Designing an antibody Fv against a Bacteroidota carrier domain-containing protein

Target, whose residues take no prefix: MQLEEVLENVKTVIDNSIGFPAKDIELEQTLFDELGIDSIDLVDILFELEHLYGIELKISDIESQARERLGDQPYEIDGVITPEGLKVISEFMTEVNPEKFVEGLTVHQLVQLFTVHSLCKIVLYRIDEEANKT

Starting Fv, with heavy (H:) and light (L:) chains each numbered sequentially: VH: DVQLKQSGPGLVQPSQSLSITCTVSGFSLTSYDVHWVRQSPGKGLEWLGVIFDDGSTEYNAAFISRLTISKDNSKSQVFFKMNSLQANDTGIYYCGRDNGSGEIFYWGQGTSVTVSS VL: DIQMTQTTSSLSASLGDRVTISCRASQDILEFLNWYQQKPDGTVKLLIYYSDRLKSGVPSRFSGSGSGTDYSLTISNLEQEDIATYFCQQSLVFPLTFGGGTKLEIK

In silico complex, binder last:
Amino acid sequence: MQLEEVLENVKTVIDNSIGFPAKDIELEQTLFDELGIDSIDLVDILFELEHLYGIELKISDIESQARERLGDQPYEIDGVITPEGLKVISEFMTEVNPEKFVEGLTVHQLVQLFTVHSLCKIVLYRIDEEANKT
Amino acid sequence: DVQLKQSGPGLVQPSQSLSITCTVSGFSLTSYDVHWVRQSPGKGLEWLGVIFDDGSTEYNAAFISRLTISKDNSKSQVFFKMNSLQANDTGIYYCGRDNGSGEIFYWGQGTSVTVSS
Amino acid sequence: DIQMTQTTSSLSASLGDRVTISCRASQDILEFLNWYQQKPDGTVKLLIYYSDRLKSGVPSRFSGSGSGTDYSLTISNLEQEDIATYFCQQSLVFPLTFGGGTKLEIK
Repeated sequence: MQLEEVLENVKTVIDNSIGFPAKDIELEQTLFDELGIDSIDLVDILFELEHLYGIELKISDIESQARERLGDQPYEIDGVITPEGLKVISEFMTEVNPEKFVEGLTVHQLVQLFTVHSLCKIVLYRIDEEANKT
Repeated sequence: DVQLKQSGPGLVQPSQSLSITCTVSGFSLTSYDVHWVRQSPGKGLEWLGVIFDDGSTEYNAAFISRLTISKDNSKSQVFFKMNSLQANDTGIYYCGRDNGSGEIFYWGQGTSVTVSS
Repeated sequence: DIQMTQTTSSLSASLGDRVTISCRASQDILEFLNWYQQKPDGTVKLLIYYSDRLKSGVPSRFSGSGSGTDYSLTISNLEQEDIATYFCQQSLVFPLTFGGGTKLEIK
């Protein structure tokens, strides 16, 4: 499954959910600030993508890989991402401007940095994970 | 050492206003949001509203007509004022600090409020 | 508004037991689910945030799990100080909403 194929479906799902024209959606746009998606919209979008691909999606999946790389070192403490966590998550989220990974960033604030590209990456990751079962 | 300490009267007459001051220490009000929650026998725990780090507010629609939350960052104080109290407003009122998205990591000790004639 | 339901309002267990408290949301809350402990004196503390993450300083006998609409708090090796009422709360959207509470007593 290629990024371009997933992107077209992600654009369509976003358009259907919030009415933002699919043709005007770009990979680098942030979900919350630039597209105006709220938490309820995000639930709806994830549900439609799960149904479309027959997969389970969790926003926290992007953090799971960072946690694995850190091993016994904590990724976050009481909702605040550690300096070690910031270094690792910024290496996974290459689609996000690295200046956004500021000291004191919370897990919630990290979700607010997600772009259309971030969402596509989560979908591709889960599609590949489902394909490797068995 | 994060602490939230509450003050204010415990007994209020019907139709009067309730004022509670939440004095915080161990963190800055310019960096964290403060929520207000009450507990009542009939309604259990109810979220009343929040004042954000930037000073903006969000209120539960059921209380928005009579509730004002404000703060003084330099004094580390958050102010809760609710007008027109009635008997069903009797309960314990809490302030609490979230860590960015509504997880209330630290709670005040609570202010017991009785509304009686 | 998202309704949070704790169908068990009170629960009795013996010291050393493993107890599980359930919480259901009226819709998917994306693991934005928190658990609070209220002691008999009215003191409230956060135990678990984001469904399964333990707040600093909370004993490891507390754990959380769940996804979608169904969530659980588990207390292993029950101790006397665990006598309290336990509340779930969703933090996906305003207004923040709480379950009705589960009062835990030790027999």

All structures and binding outcomes here are computed predictions, and none comes from an experiment.

Is H:F105R/L:R53Q predicted to reduce binding? Yes, greatly. Originally, H:F105 in CDR-H3 rests against D78, while L:R53 in CDR-L2 forms salt bridges with E63 and E76 despite the nearby positive R67. The variant cannot be placed reliably on the target. Losing those bridges may matter, but neither swap is tested alone.

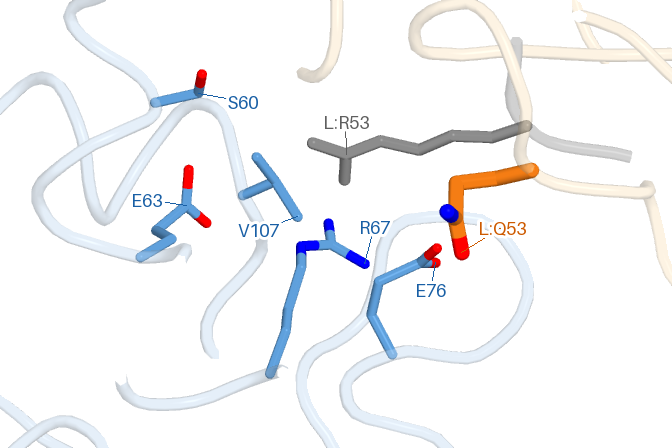
L:R53Q near E63, R67 and E76, with the old side chain gray, the new one orange and target residues blue. Only one of the repeated predictions is pictured each time, with dashes for its possible hydrogen bonds; the discussion ignores those that don't recur across predictions.

Is H:G100N predicted to make the better binder? No, a comparable one. This CDR-H3 glycine grazes H108, and asparagine only brushes H108 and Q109. The starting design remains the best so far.

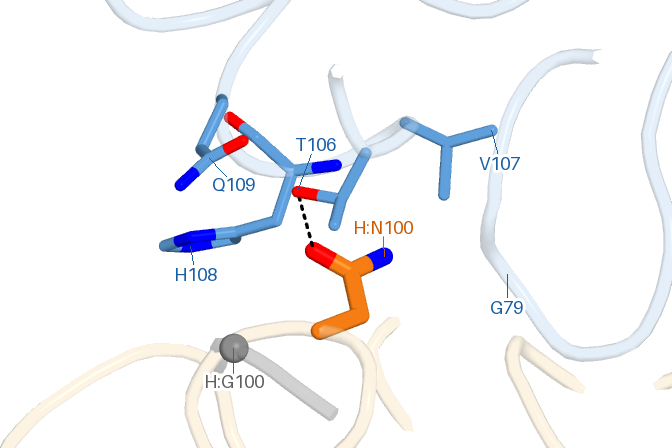
H:G100N near T106, H108 and Q109.

Does L:D28K strengthen, weaken or preserve predicted binding? It strengthens it. In CDR-L1, aspartate lies against the hydrophobic V43, whereas the longer, positive lysine reaches E50 and forms a salt bridge. Elsewhere, H:E103 gains a hydrogen bond to H108 and L:F32 meets I59, so the benefit may not be purely local. This becomes the best design so far.

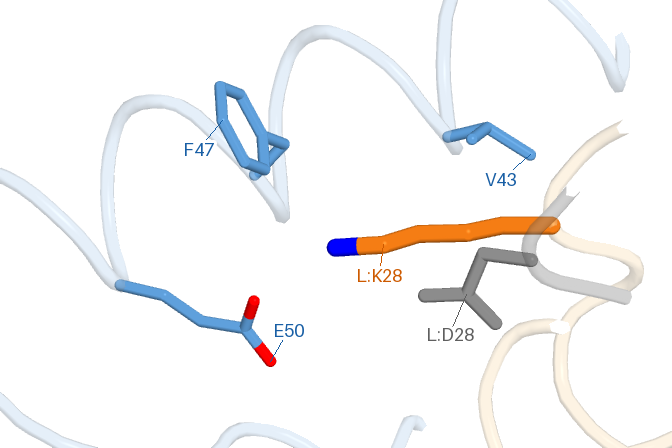
L:D28K with V43, F47 and E50.

Does H:G100N impair binding now that L:K28 is present? No, predicted binding is left intact. A faint contact with T106 gives way to an equally faint one with Q109, and the swap is not kept.

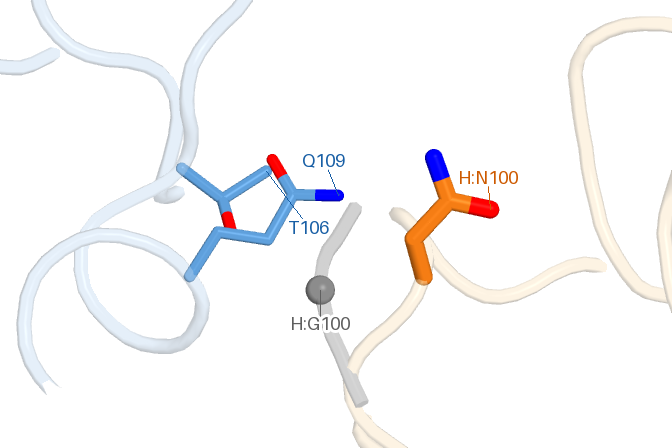
H:G100N beside T106 and Q109.

Is H:G100K expected to reduce binding? No, binding holds. Lysine also just skims Q109, suggesting that side chains here find little to grip. The H:E103 bond to H108 and the L:Y50 contact with V107 disappear without evident cost. Glycine stays.

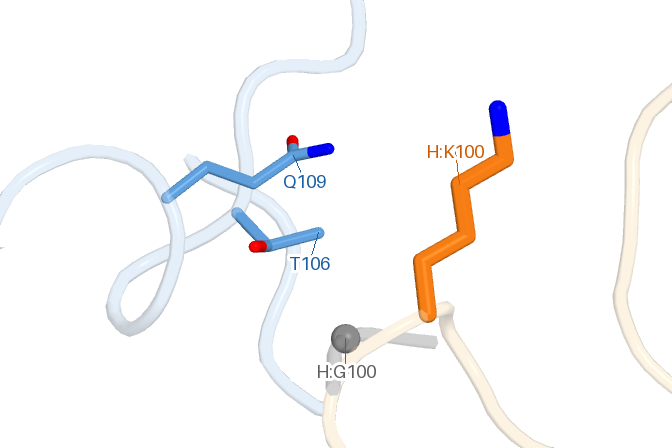
H:G100K beside T106 and Q109.

Is H:G102P/L:F32W predicted to make the better binder? Yes. In CDR-H3, proline rests against H108 where glycine had no lasting contact. In CDR-L1, phenylalanine touched I59 and H108, and tryptophan covers H108 and V111. The H:G100 backbone gains a hydrogen bond to Q109 and L:L92 reaches V43, though H:E103 loses its bond to H108. A stiffer loop and a broader ring could both help, and the pair is carried forward together.

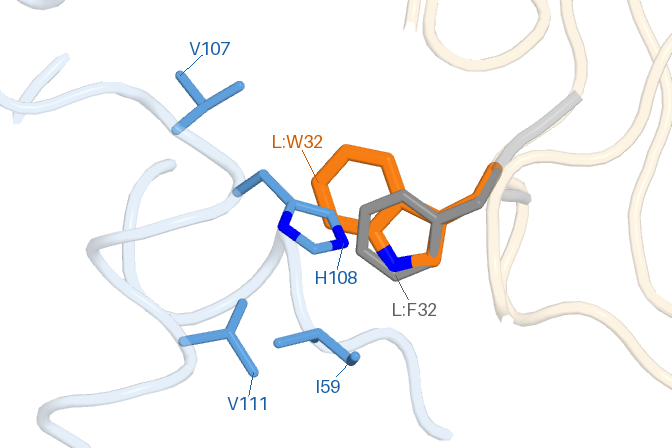
L:F32W among I59, V107, H108 and V111.

What is the best estimate for L:Y50R/L:L54D in CDR-L2? It weakens binding, by this estimate. L:Y50 lay against S60, while arginine bridges to E63 and touches V107. Position L:54 hardly meets D78 either way, although aspartate puts a like charge near it. The H:G100 bond to Q109 and the L:L30 contact with I59 are lost, perhaps outweighing the new salt bridge. The pair is dropped.

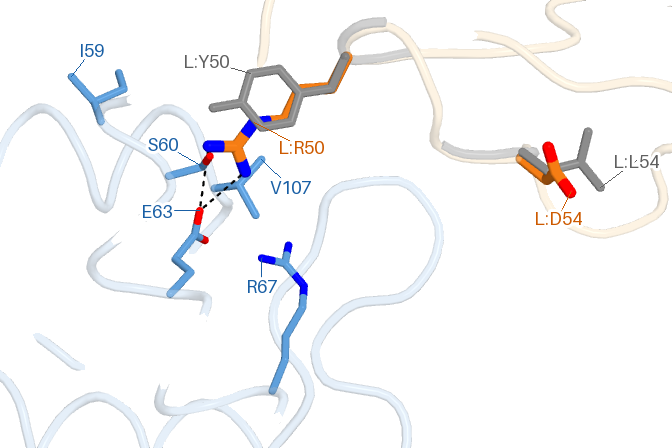
L:Y50R/L:L54D, with I59, S60, E63, R67 and V107 drawn.

Does L:Y50V/L:L92Y impair predicted binding? Yes, severely. The small valine gives up S60 and scarcely reaches V107. In CDR-L3, tyrosine keeps leucine's contacts with S39 and V43 and adds hydrogen bonds to the backbone of S39 and I40, but H:G100 loses its bond to Q109. Added hydrogen bonds do not guarantee a better design, and the cost cannot be assigned to either swap. Neither is kept.

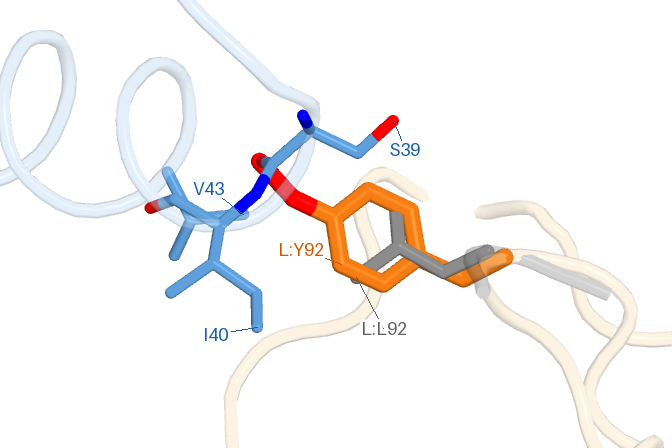
L:L92Y against S39, I40 and V43.

Is L:L30R predicted to reduce binding? Yes, greatly. This CDR-L1 leucine nestles among L42, V43 and I59. Arginine instead touches L46, bridges to E50 and hydrogen-bonds to the L57 backbone. Meanwhile, the bonds from H:G100 to Q109 and H:S101 to T106 vanish, as does the L:L92 contact with S39. The greasy patch appears to suit a compact hydrophobic side chain better than a long charged one, so leucine stays.

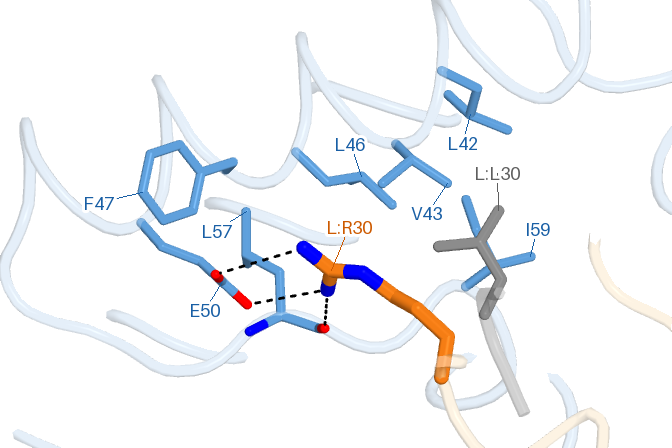
L:L30R with L42, V43, L46, E50, L57 and I59.

Is L:L30F/L:Y50N predicted to make the better binder? No, a far worse one. Phenylalanine retains V43 but trades L42 and I59 for L46, and asparagine leaves S60 and merely grazes V107. CDR-H3 loses its bonds to Q109 and T106, along with the H:P102 contact with H108. A poorly fitting ring or the missing tyrosine could be responsible, and both swaps are discarded.

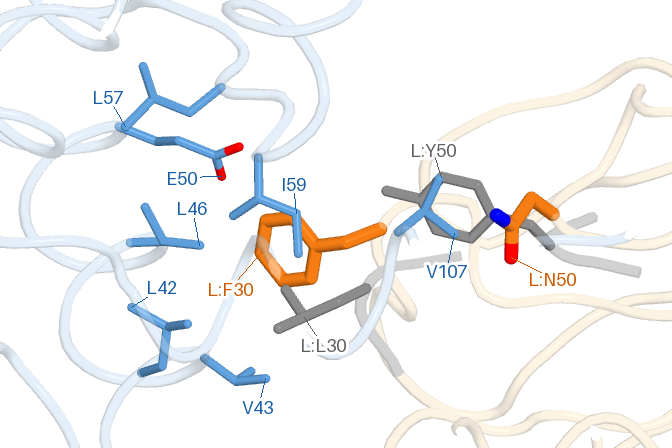
L:L30F/L:Y50N near L42, V43, L46, I59 and V107.

Does H:F105H strengthen, weaken or preserve binding? It strengthens it, by this estimate. Histidine sits against D78 as phenylalanine did, and L:K55 now forms a salt bridge with that aspartate, although L:L30 loses I59. A smaller, polar ring plausibly suits the charged neighbor and leaves room for the lysine. This becomes the best design so far.

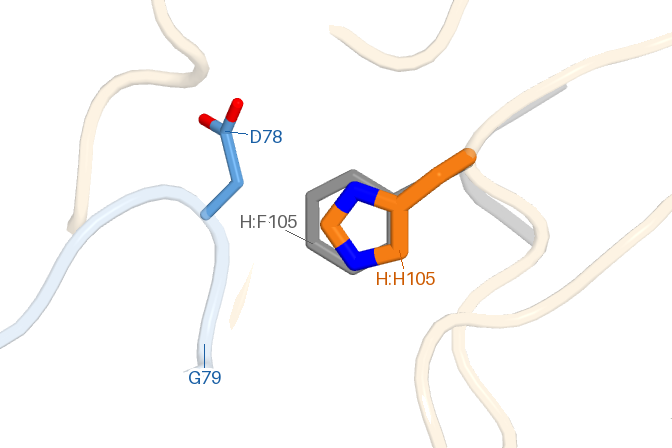
H:F105H beside D78 and G79.

Does the reversal L:K28D impair binding? No, predicted binding is left intact. The E50 salt bridge goes and aspartate returns to V43, while L:L30 gains L46 and the L:L92 backbone bonds to S39. Despite the earlier gain from lysine, its bridge seems dispensable in this setting. With no improvement, L:K28 stays.

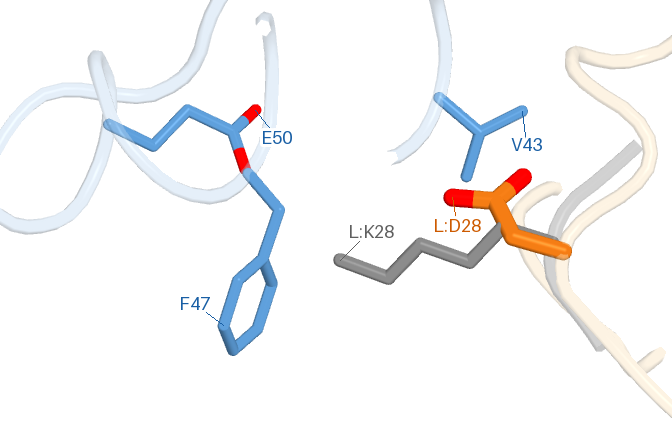
L:K28D with V43, F47 and E50.

Is L:R53K expected to reduce binding? No, binding holds. Lysine keeps the E63 bridge and remains near R67, but loses E76. New backbone hydrogen bonds from L:S91 to H108 and L:L92 to S39 may compensate. Either positive side chain appears to serve, and arginine is retained.

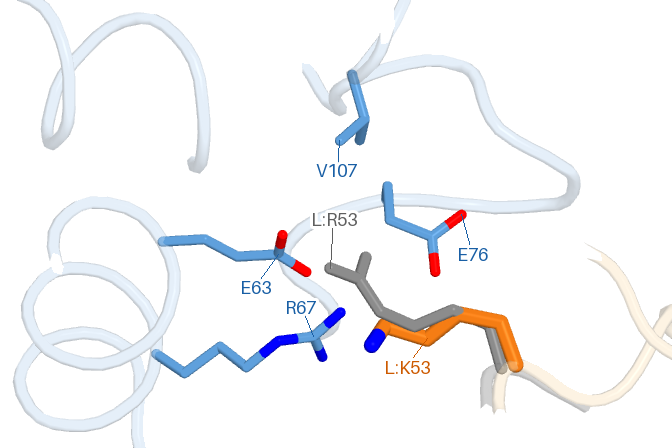
L:R53K near E63, R67 and E76.

Is L:S56A predicted to make the better binder? No, a comparable one. This CDR-L2 serine hydrogen-bonds to D78 through both its hydroxyl and its backbone. Alanine keeps only the backbone bond, suggesting that the hydroxyl adds little. Serine stays.

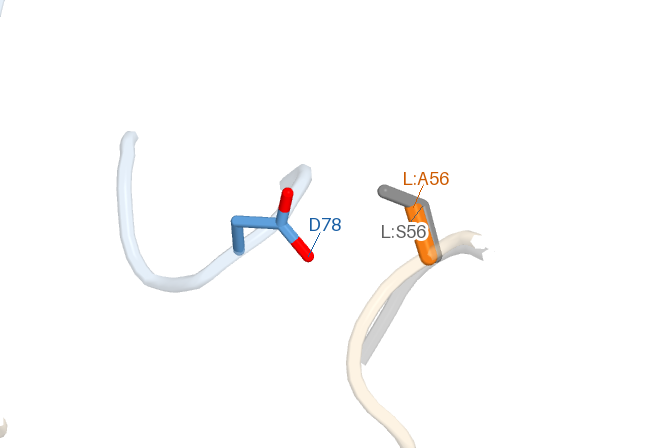
L:S56A beside D78.

What is the best estimate for H:N99L? It weakens predicted binding. This CDR-H3 asparagine hydrogen-bonds to the D78 backbone and touches V80. Leucine loses both and simply leans on D78, while L:Y50 gains H108. The missing polar bond is the likely cost, and the swap is dropped.

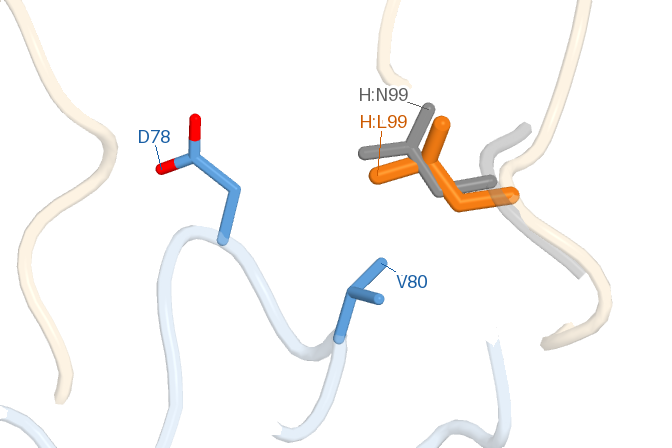
H:N99L with D78 and V80.

Does L:K28Y impair binding? No, predicted binding is left intact. Tyrosine exchanges the E50 salt bridge for contact with the F47 ring, apparently an even trade. Lysine is retained.

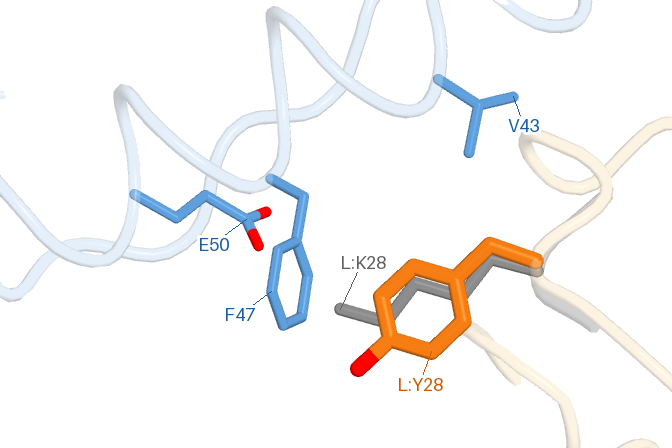
L:K28Y with V43, F47 and E50.

The best design overall carries H:G102P/H:F105H/L:D28K/L:F32W. It is predicted to bind far better than the start, with a confidently modelled interface.

Final sequences: VH: DVQLKQSGPGLVQPSQSLSITCTVSGFSLTSYDVHWVRQSPGKGLEWLGVIFDDGSTEYNAAFISRLTISKDNSKSQVFFKMNSLQANDTGIYYCGRDNGSPEIHYWGQGTSVTVSS VL: DIQMTQTTSSLSASLGDRVTISCRASQKILEWLNWYQQKPDGTVKLLIYYSDRLKSGVPSRFSGSGSGTDYSLTISNLEQEDIATYFCQQSLVFPLTFGGGTKLEIK

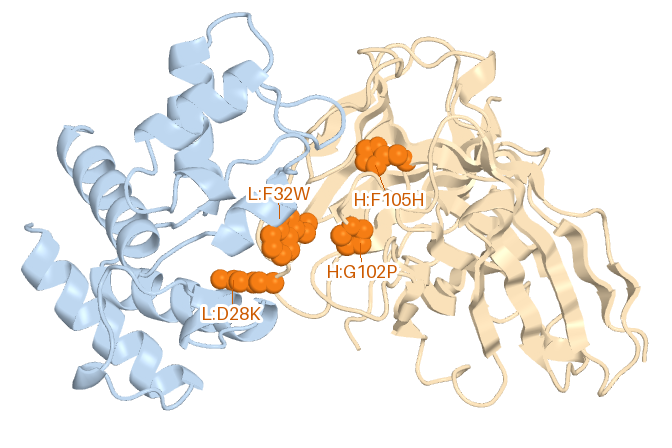
The final complex, with the target pale blue, the binder pale orange and side chains changed from the start as orange spheres.

The predictions favor hydrophobic cover on the target's helices: a compact leucine at L:30 for L42 and V43, and tryptophan at L:32 together with proline at H:102 around H108. L:L92 and L:V93 extend this cover to S39, I40 and V43. The CDR-H3 bonds to T106 and Q109 look worth preserving, since several weaker variants lose one or both.

Around the target's acidic loop, the predictions favor polar partners: asparagine at H:99 for the D78 backbone, and histidine at H:105 with L:K55 bridging to D78. Framework L:Y49, never varied, bonds to E76, D78 and G79. At L:53, arginine or lysine supplies a positive charge facing E63.

Positions H:100, L:56 and, in the improved design, L:28 tolerate the alternatives tried. The predictions argue against arginine at L:30 and leucine at H:99. Replacing L:Y50 or neutralizing L:53 also looks risky, though those swaps appear only in pairs. Above all, avoid buying a new salt bridge or hydrogen bond at the price of the surrounding fit.